Student: The target is an HTH LytTR-type domain-containing protein from Enterococcus.

Target sequence: MDKGVKIQLEIGREWVQPEVQIRAAEEQIGARIARCFDTYQEEQLVIKVKDASVFVTKADIVYIEIFNKIVTLYTENEVYSFRRSLAALKEELPSGQFLQVSKSALVNTKAIQKLEVAFSGNLYAYLKNGQKITVSRRFVEQLKQHLGMNERRRFL

Starting nanobody, numbered sequentially along the chain: EVQLVESGGGVVQPGGSLRLSCAASGFTISNQINYWYRQAAGIERELIASITDGGDTNYVDSVKGRFTISRDNSENTMYLQMNSLRAEDTGLYYCASIVSIDPRFPPRGRLYWGQGTLVTVSS

Folding the sequences together gives this model.
């Protein structure tokens, strides 16, 4: 006897705002299912300025450099600059998706298209926005482990 | 129209000095974070220096103590003073700025580049 929720996917470009339809026998069950989607709205990085907030979808972030607390954050086509520490960014971003690649940089591992061996144990990472970045030696093993590139696989 | 135009490159002996200029038009340079990058032949551009809208400067280790970034806001121009030049400093030098797409949301921008000015350090 299956007690799970039936899921039906309907995919099309006309769905510019995603929809979820919940059918349940009791209001409390429907409300519990609806609350599972609250985390979807937490997908934004908030950049506060004097009189406004700027929102960046975390999934769109490709690469982040931090240079003396000044963040340069790259998406596919845009760049965002703001003040934030590396530590604060690591707290705000999903640790399973964003990994540190140097003392001063984070990468979205889903944006990596190719890794290439570089000098002195470093790697080059080629990103979907055309950037080529260096993964410093100290961070290479963590990146390989995250990508499933352990002793069974070397590089993809 | 946003433009950045570098000048001041040239040929210099090791140990010599050069001052690069980056003239900005179409935006106010002091309102942005400004950068100097360099590109040696066959290598990707590397960030070497930055100056914030508040005037704070930072440098990569390879140029720290030898290079100084500055701005003259009345001339809407950024500078890179390069002292104690070495052969490995040879390359094409670019200035860059992140310029806001929408003034209502200043952090959201686009990276603009100059055309570059060539620095050759040779004996």
């Amino acid at each position: 006897m299956d007690k799970g929720v039936k899921i039906q996917l309907e995919i099309g470009r006309e769905w510019v705002q995603p929809e979820v339809q919940i059918r349940a026998a009791e209001e409390q069950i429907g409300a519990r299912i609806a609350r599972c989607f609250d985390t979807y709205q937490e997908e934004q990085l908030v950049i506060k300025v004097k009189d406004a907030s700027v929102f960046v979808t975390k999934a769109d972030i490709v690469y982040i450099e931090i240079f003396n607390k000044i963040v340069t954050l790259y998406t596919e086509n845009e760049v965002y600059s703001f003040r934030r520490s590396l530590a604060a960014l690591k707290e705000e971003l999903p640790s399973g998706q964003f990994l540190q690649v140097s003392k001063s940089a984070l990468v979205n591992t889903k944006a990596i298209q190719k890794l290439e061996v570089a000098f002195s144990g470093n790697l080059y990472a080629y990103l979907k926005n055309g950037q080529k970045i260096t993964v410093s030696r100290r961070f290479v093993e963590q990146l390989k482990q995250h990508l499933g590139m352990n002793e069974r696989r070397r590089f993809l | 129209e946003v433009q950045l135009v570098e000048s001041g490159g040239g040929v210099v002996q090791p140990g010599g000095s050069l001052r690069l200029s980056c003239a900005a038009s179409g935006f106010t340079i002091s309102n942005q974070i400004n950068y100097w990058y360099r590109q040696a032949a066959g290598i990707e551009r590397e960030l070497i220096a930055s100056i914030t809208d508040g005037g704070d400067t930072n440098y990569v280790d390879s140029v720290k103590g030898r290079f100084t970034i500055s701005r003259d806001n009345s001339e809407n121009t950024m500078y890179l003073q390069m002292n104690s030049l070495r052969a490995e400093d040879t390359g094409l030098y670019y200035c860059a700025s992140i310029v806001s797409i929408d003034p209502r949301f200043p952090p959201r921008g686009r990276l603009y580049w100059g055309q570059g000015t060539l620095v050759t350090v040779s004996s």

Tutor: All the structures and outcomes here are predicted by a model, and none has been measured.

Student: What happens with R108Y/R110V in the nanobody?

Tutor: Computed binding goes down sharply. In CDR3, Arg108 originally lies against target Glu78 and Tyr80, forming a salt bridge with the glutamate, while Arg110 only grazes target Val79. The variant cannot be placed reliably. Losing the charge pair is a plausible cause, though the two changes are not separated.

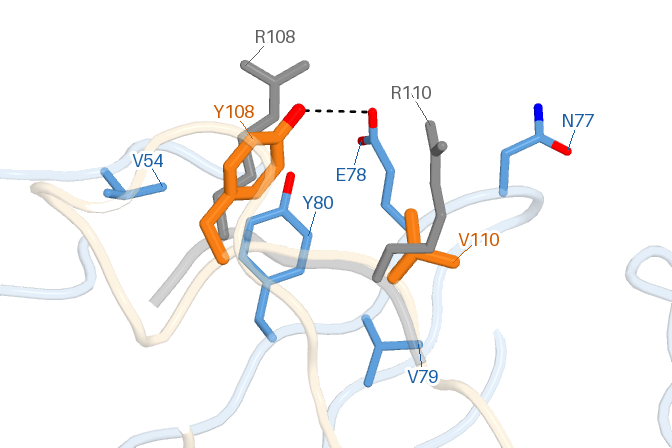
R108Y/R110V near target Glu78, Val79 and Tyr80, with old side chains gray, new ones orange and target residues blue. Here and below, any dashes link polar atoms that lie close in one sampled model; the text goes by what most predictions agree on, which may be fewer bonds.

Student: And N58Y/R108Y?

Tutor: It also ranks far worse than the start, with no dependable pose. Asn58 in CDR2 normally rests on target Phe67 and Asn68. Both designs so far replace Arg108 with tyrosine, which adds to the suspicion that its positive charge matters.

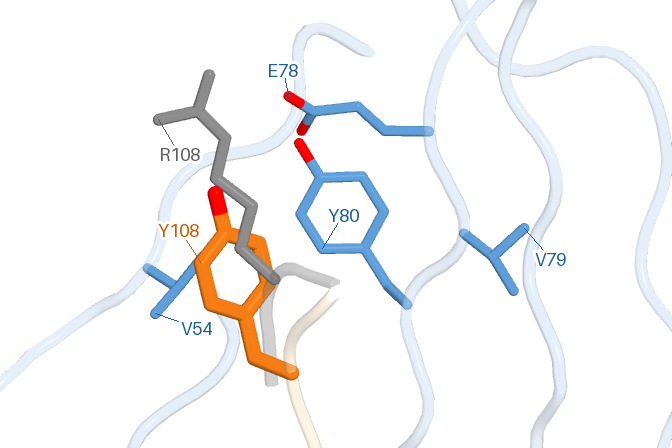
R108Y beside target Val54, Glu78, Val79 and Tyr80.

Student: What about S50Q alone?

Tutor: It is predicted to strengthen binding, and becomes the reference for further changes. Ser50 in CDR2 touches target Phe67, while the longer glutamine also reaches target Ile70, probably filling the interface better. Elsewhere, binder Arg110 gains a hydrogen bond to the backbone of target Asn77.

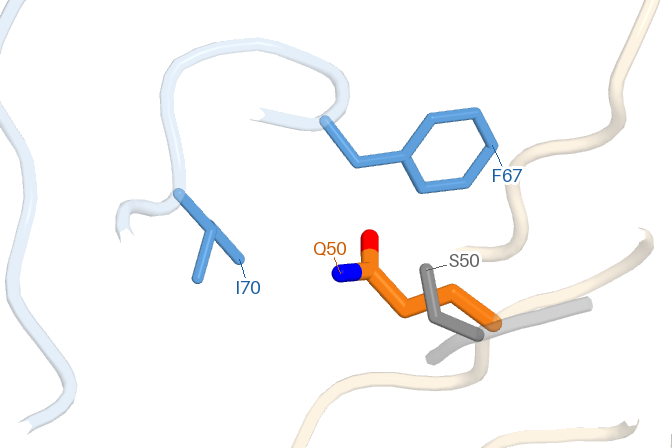
S50Q with target Phe67 and Ile70.

Student: Suppose we add Y59P/P107G.

Tutor: The calculation favors it, so both changes join the reference. In CDR3, Gly107 gives up proline's contacts with target Ile47, Val49 and Val54 but keeps the backbone hydrogen bond to target Ser81. In CDR2, Pro59 loses tyrosine's faint touch on target Phe67.

The pose shifts: binder Tyr35 now bonds to target Ser81, and framework Glu46 and Leu47 gain contacts with target Phe67 and Ile70, respectively. Binder Gln50 and Asn58 leave that phenylalanine, and Asn58 loses a hydrogen bond to target Asn68. Glycine's flexibility may permit this resettling, but neither change can take sole credit.

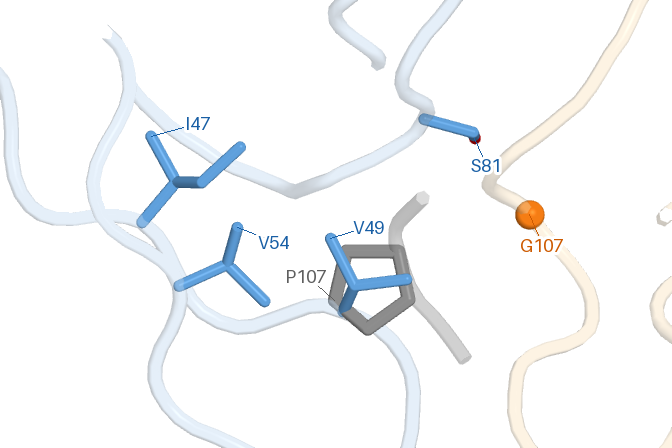
P107G among target Ile47, Val49, Val54 and Ser81.

Student: How does P106F/G109W fare?

Tutor: It is strongly disfavored by the calculation. In the reference CDR3, Pro106 leans on target Lys50, and Gly109 pairs backbone to backbone with Val79 in a target strand. The variant has no trustworthy pose, perhaps because such close pairing leaves no room for tryptophan.

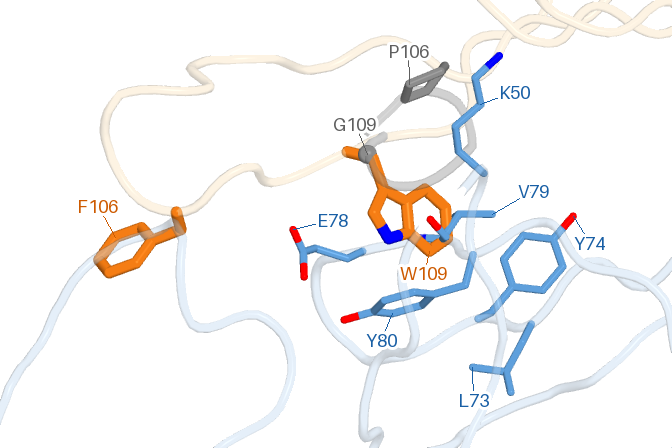
P106F/G109W laid onto the earlier design's pose, with target Lys50, Tyr74, Val79 and Tyr80.

Student: What does I33T/R110K do?

Tutor: Computed binding goes down. Thr33 in CDR1 bonds to target Ser81, which isoleucine only brushes, and Lys110 stays peripheral. But the binder shifts, its Tyr35 switches from target Ser81 to Thr72, and the recently gained Glu46 and Leu47 contacts disappear. Even a new salt bridge from binder Glu44 to target Lys132 apparently fails to compensate.

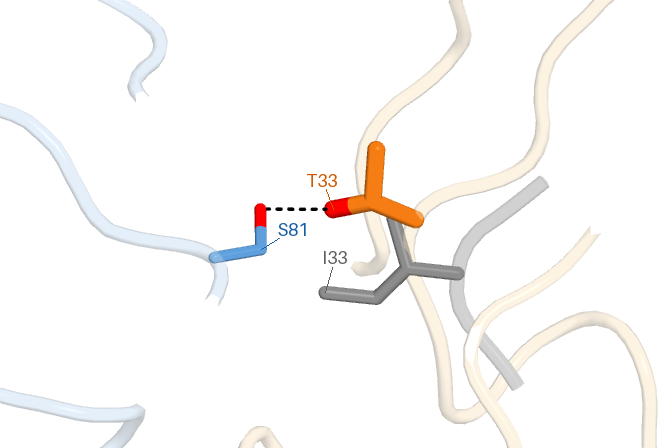
I33T next to target Ser81.

Student: And D53Y/R110Q?

Tutor: It is predicted to be harmless but no gain, so the reference stays. In CDR2, Tyr53 replaces aspartate's salt bridge to target Lys50 with packing against that lysine. Gln110 bonds to the backbone of target Asn77, and binder Phe105 picks up target Val49. Gains and losses may cancel.

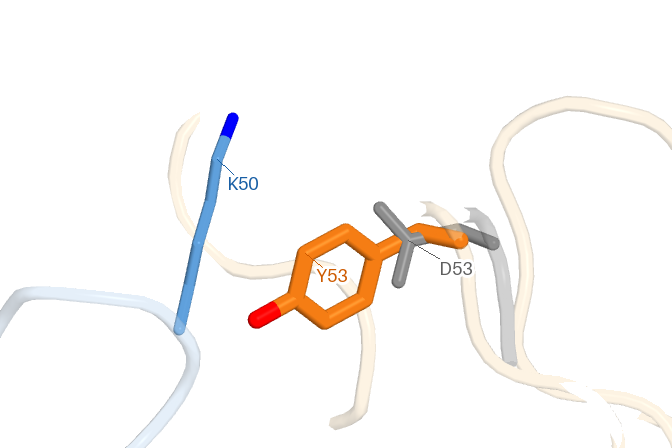
D53Y alongside target Lys50.

Student: What about I98L/G107P?

Tutor: It ranks about the same and is not kept. Leu98 in CDR3 covers target Val79 and Ser81 as isoleucine does. Pro107 retains the backbone bond and regains target Val49, while binder Pro106 leaves target Lys50. So glycine at 107 does not seem essential here.

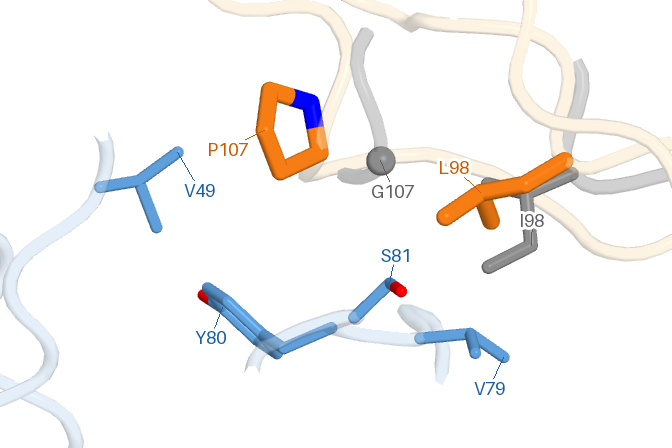
I98L/G107P with target Val49, Val79, Tyr80 and Ser81.

Student: How about I33L/D53A?

Tutor: That is predicted to weaken binding. Leu33 reaches target Ile70, but Ala53 cannot form the salt bridge to target Lys50. The pose shifts with the same exchange of Tyr35 and framework contacts as in I33T/R110K, suggesting that binder Ile33 helps maintain the reference orientation despite making little contact.

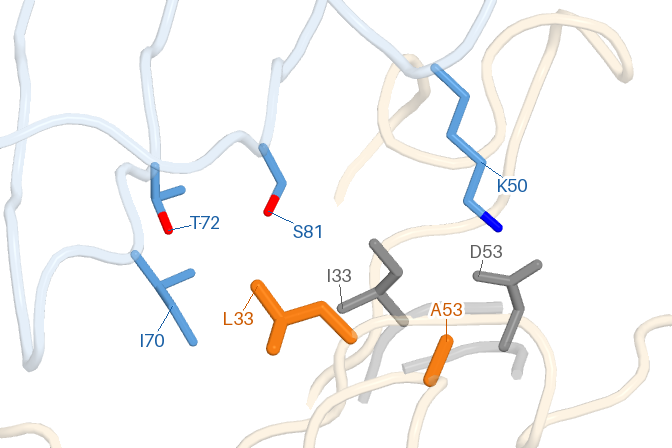
I33L/D53A near target Lys50, Ile70, Thr72 and Ser81.

Student: What comes of F105I/G109Q?

Tutor: It ranks far worse. In CDR3, Phe105 sits against target Ala52, whereas Ile105 finds no lasting partner. Gln109 bonds to the backbone of target Ser81, but glycine's pairing with target Val79 is gone and the binder moves. A side chain at 109 may disrupt the alignment of the backbones.

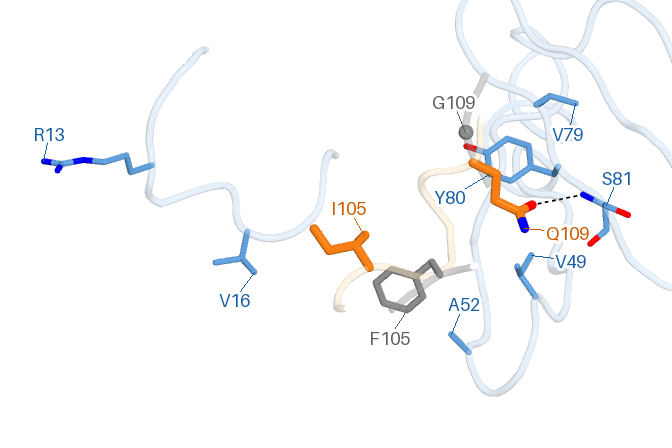
F105I/G109Q with target Val49, Ala52, Val79 and Ser81.

Student: And G109K/R110K?

Tutor: Computed binding falls steeply, and no convincing pose emerges. Binder Arg110 only skims target Asn77, and lysine preserves its charge, so crowding at the Gly109 backbone bond is the likelier explanation.

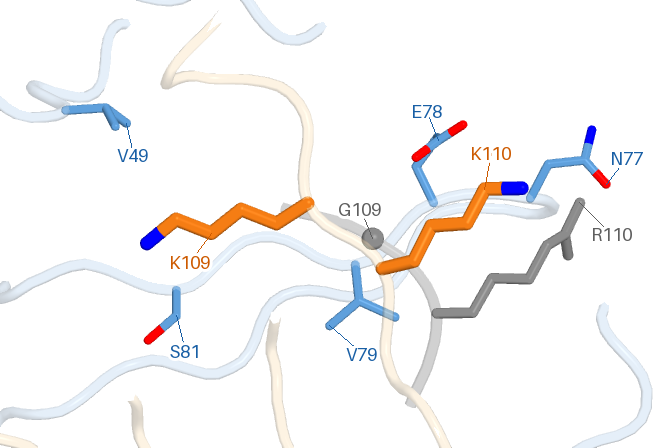
G109K/R110K beside target Asn77, Glu78 and Val79.

Student: What does F105L/L111I do?

Tutor: Computed binding goes up, and both CDR3 changes enter the reference. Leu105 contacts target Val49 in place of Ala52, while Ile111 keeps target Val79 and lets go of Tyr74. Framework Tyr37 gains a hydrogen bond to target Glu65. The reshaped hydrophobic side chains may fit the valines better, though their individual effects are unknown.

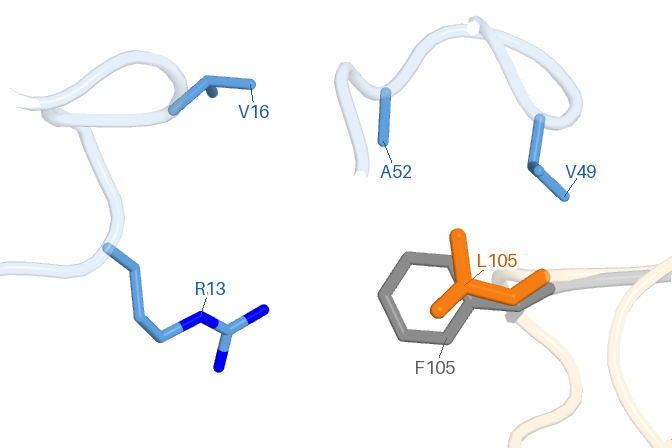
F105L near target Val49 and Ala52.

Student: How does Q50S/I111L compare?

Tutor: It is predicted to be very harmful. In the reference, Gln50 lies on target Ile70 and bonds to target Ser81, while the shorter serine scarcely reaches the isoleucine. Leu111 regains target Tyr74, but framework contacts with target Ser102, Phe67 and Asn68 vanish. This agrees with the earlier benefit of glutamine alone.

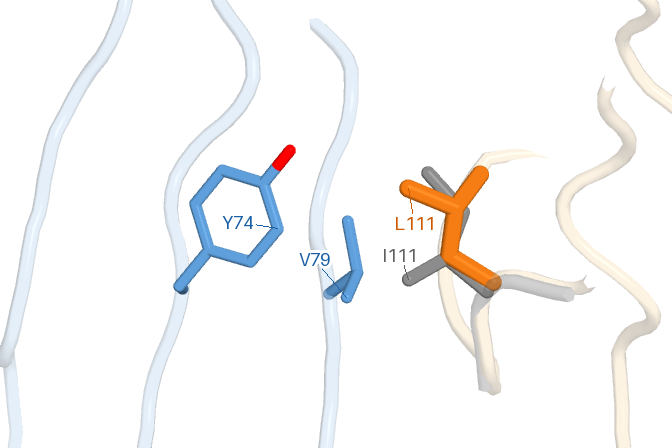
I111L with target Tyr74 and Val79.

Student: What about D53T/G109R?

Tutor: The calculation strongly disfavors it and yields no reliable placement. The changes remove the acid paired with target Lys50 and the glycine paired with target Val79. Other replacements of binder Asp53 fare less badly, which points toward position 109.

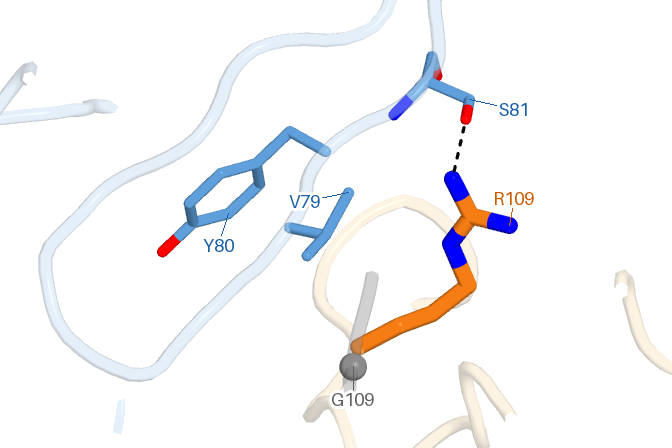
G109R beside target Val79, Tyr80 and Ser81.

Student: And G107N/R108L?

Tutor: It ranks worse. Asn107 keeps the backbone pairing with target Ser81, adds another hydrogen bond there and touches target Val49. Leu108 still lies against target Glu78 and Tyr80 but has no charge for the salt bridge. Packing alone may be a poor substitute.

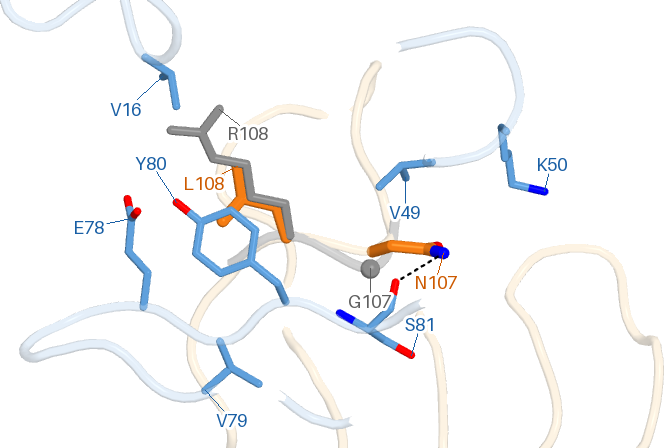
G107N/R108L among target Val49, Glu78, Tyr80 and Ser81.

Student: What happens with G107S/R110N?

Tutor: It is predicted to weaken binding. Ser107 keeps the backbone bond and adds packing with target Val49 and Ser81, while Asn110 remains at the margin. However, binder Leu105 and Pro106 lose target Val49 and Lys50, so the serine may gain its contacts at its neighbors' expense.

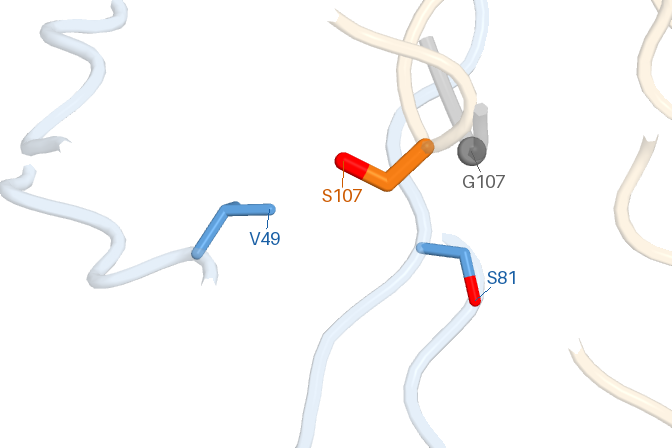
G107S with target Val49 and Ser81.

Student: How about Q50S/R108I?

Tutor: Computed binding goes down. Ser50 again loses glutamine's bond to target Ser81 and most of its contact with target Ile70. Ile108 finds target Val49, Val54 and Tyr80 but abandons Glu78. Either loss could matter, and the contacts don't clearly explain why this drop is smaller than with Q50S/I111L.

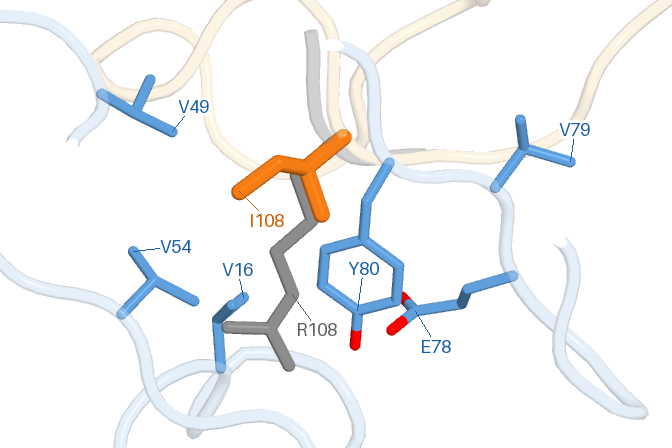
R108I near target Val49, Val54, Glu78 and Tyr80.

Student: And Y35W/R104Q?

Tutor: It ranks far worse. In CDR1, Trp35 loses tyrosine's bond to target Ser81 and hardly meets target Thr72. In CDR3, Gln104 loses only a glancing contact with target Lys50. The pose moves, breaking framework contacts with target Glu65, Ser102 and Phe67. The bulkier ring, lacking a hydroxyl, is the likelier cause.

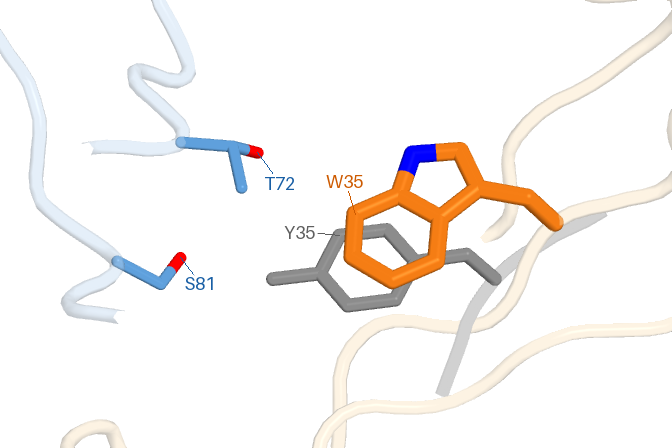
Y35W with target Thr72 and Ser81.

Student: Which design ranks best overall?

Tutor: The one carrying S50Q/Y59P/F105L/P107G/L111I. It ranks far better than the start, and its interface is predicted with confidence.

Its sequence: EVQLVESGGGVVQPGGSLRLSCAASGFTISNQINYWYRQAAGIERELIAQITDGGDTNPVDSVKGRFTISRDNSENTMYLQMNSLRAEDTGLYYCASIVSIDPRLPGRGRIYWGQGTLVTVSS

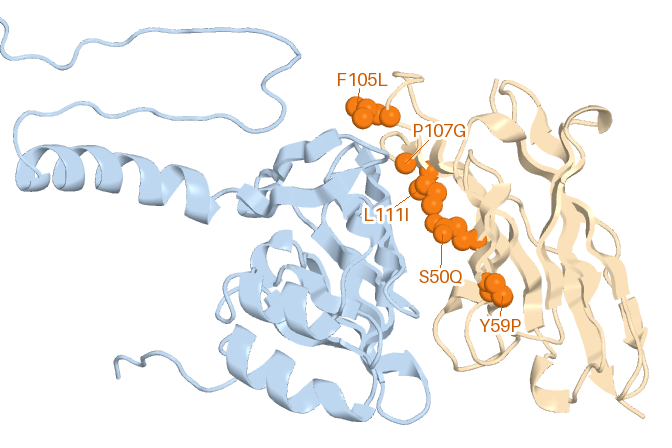
The whole final complex, with the target pale blue, the binder pale orange and side chains that differ from the start as orange spheres.

Student: So what does this target want from a binder?

Tutor: The predictions favor a CDR3 running close along a target strand, with binder positions 107 and 109 bonded backbone to backbone to target Ser81 and Val79. They favor glycine at 109 and arginine at 108, whose charge meets target Glu78. Glycine suits 107, and proline appears tolerated. Around these, the binder's aliphatic Ile98, Ile111 and Leu105 cover target Val79 and Val49.

Outside that loop, they favor Tyr35 and Gln50, both long enough to hydrogen-bond to target Ser81, with the glutamine also covering target Ile70. Binder Asp53 pairs with target Lys50, though tyrosine may serve. The framework contributes too: Glu46 and Leu47 rest on the target's hydrophobic Phe67 and Ile70 patch, and the binder's Tyr37, Glu44 and Asp61 add hydrogen bonds.

The predictions argue against a bulky side chain at binder position 109, an uncharged one at 108, serine at 50, tryptophan at 35 and replacing Ile33, although only position 50 is ever changed alone. An added contact is no assurance of better computed binding if it displaces others.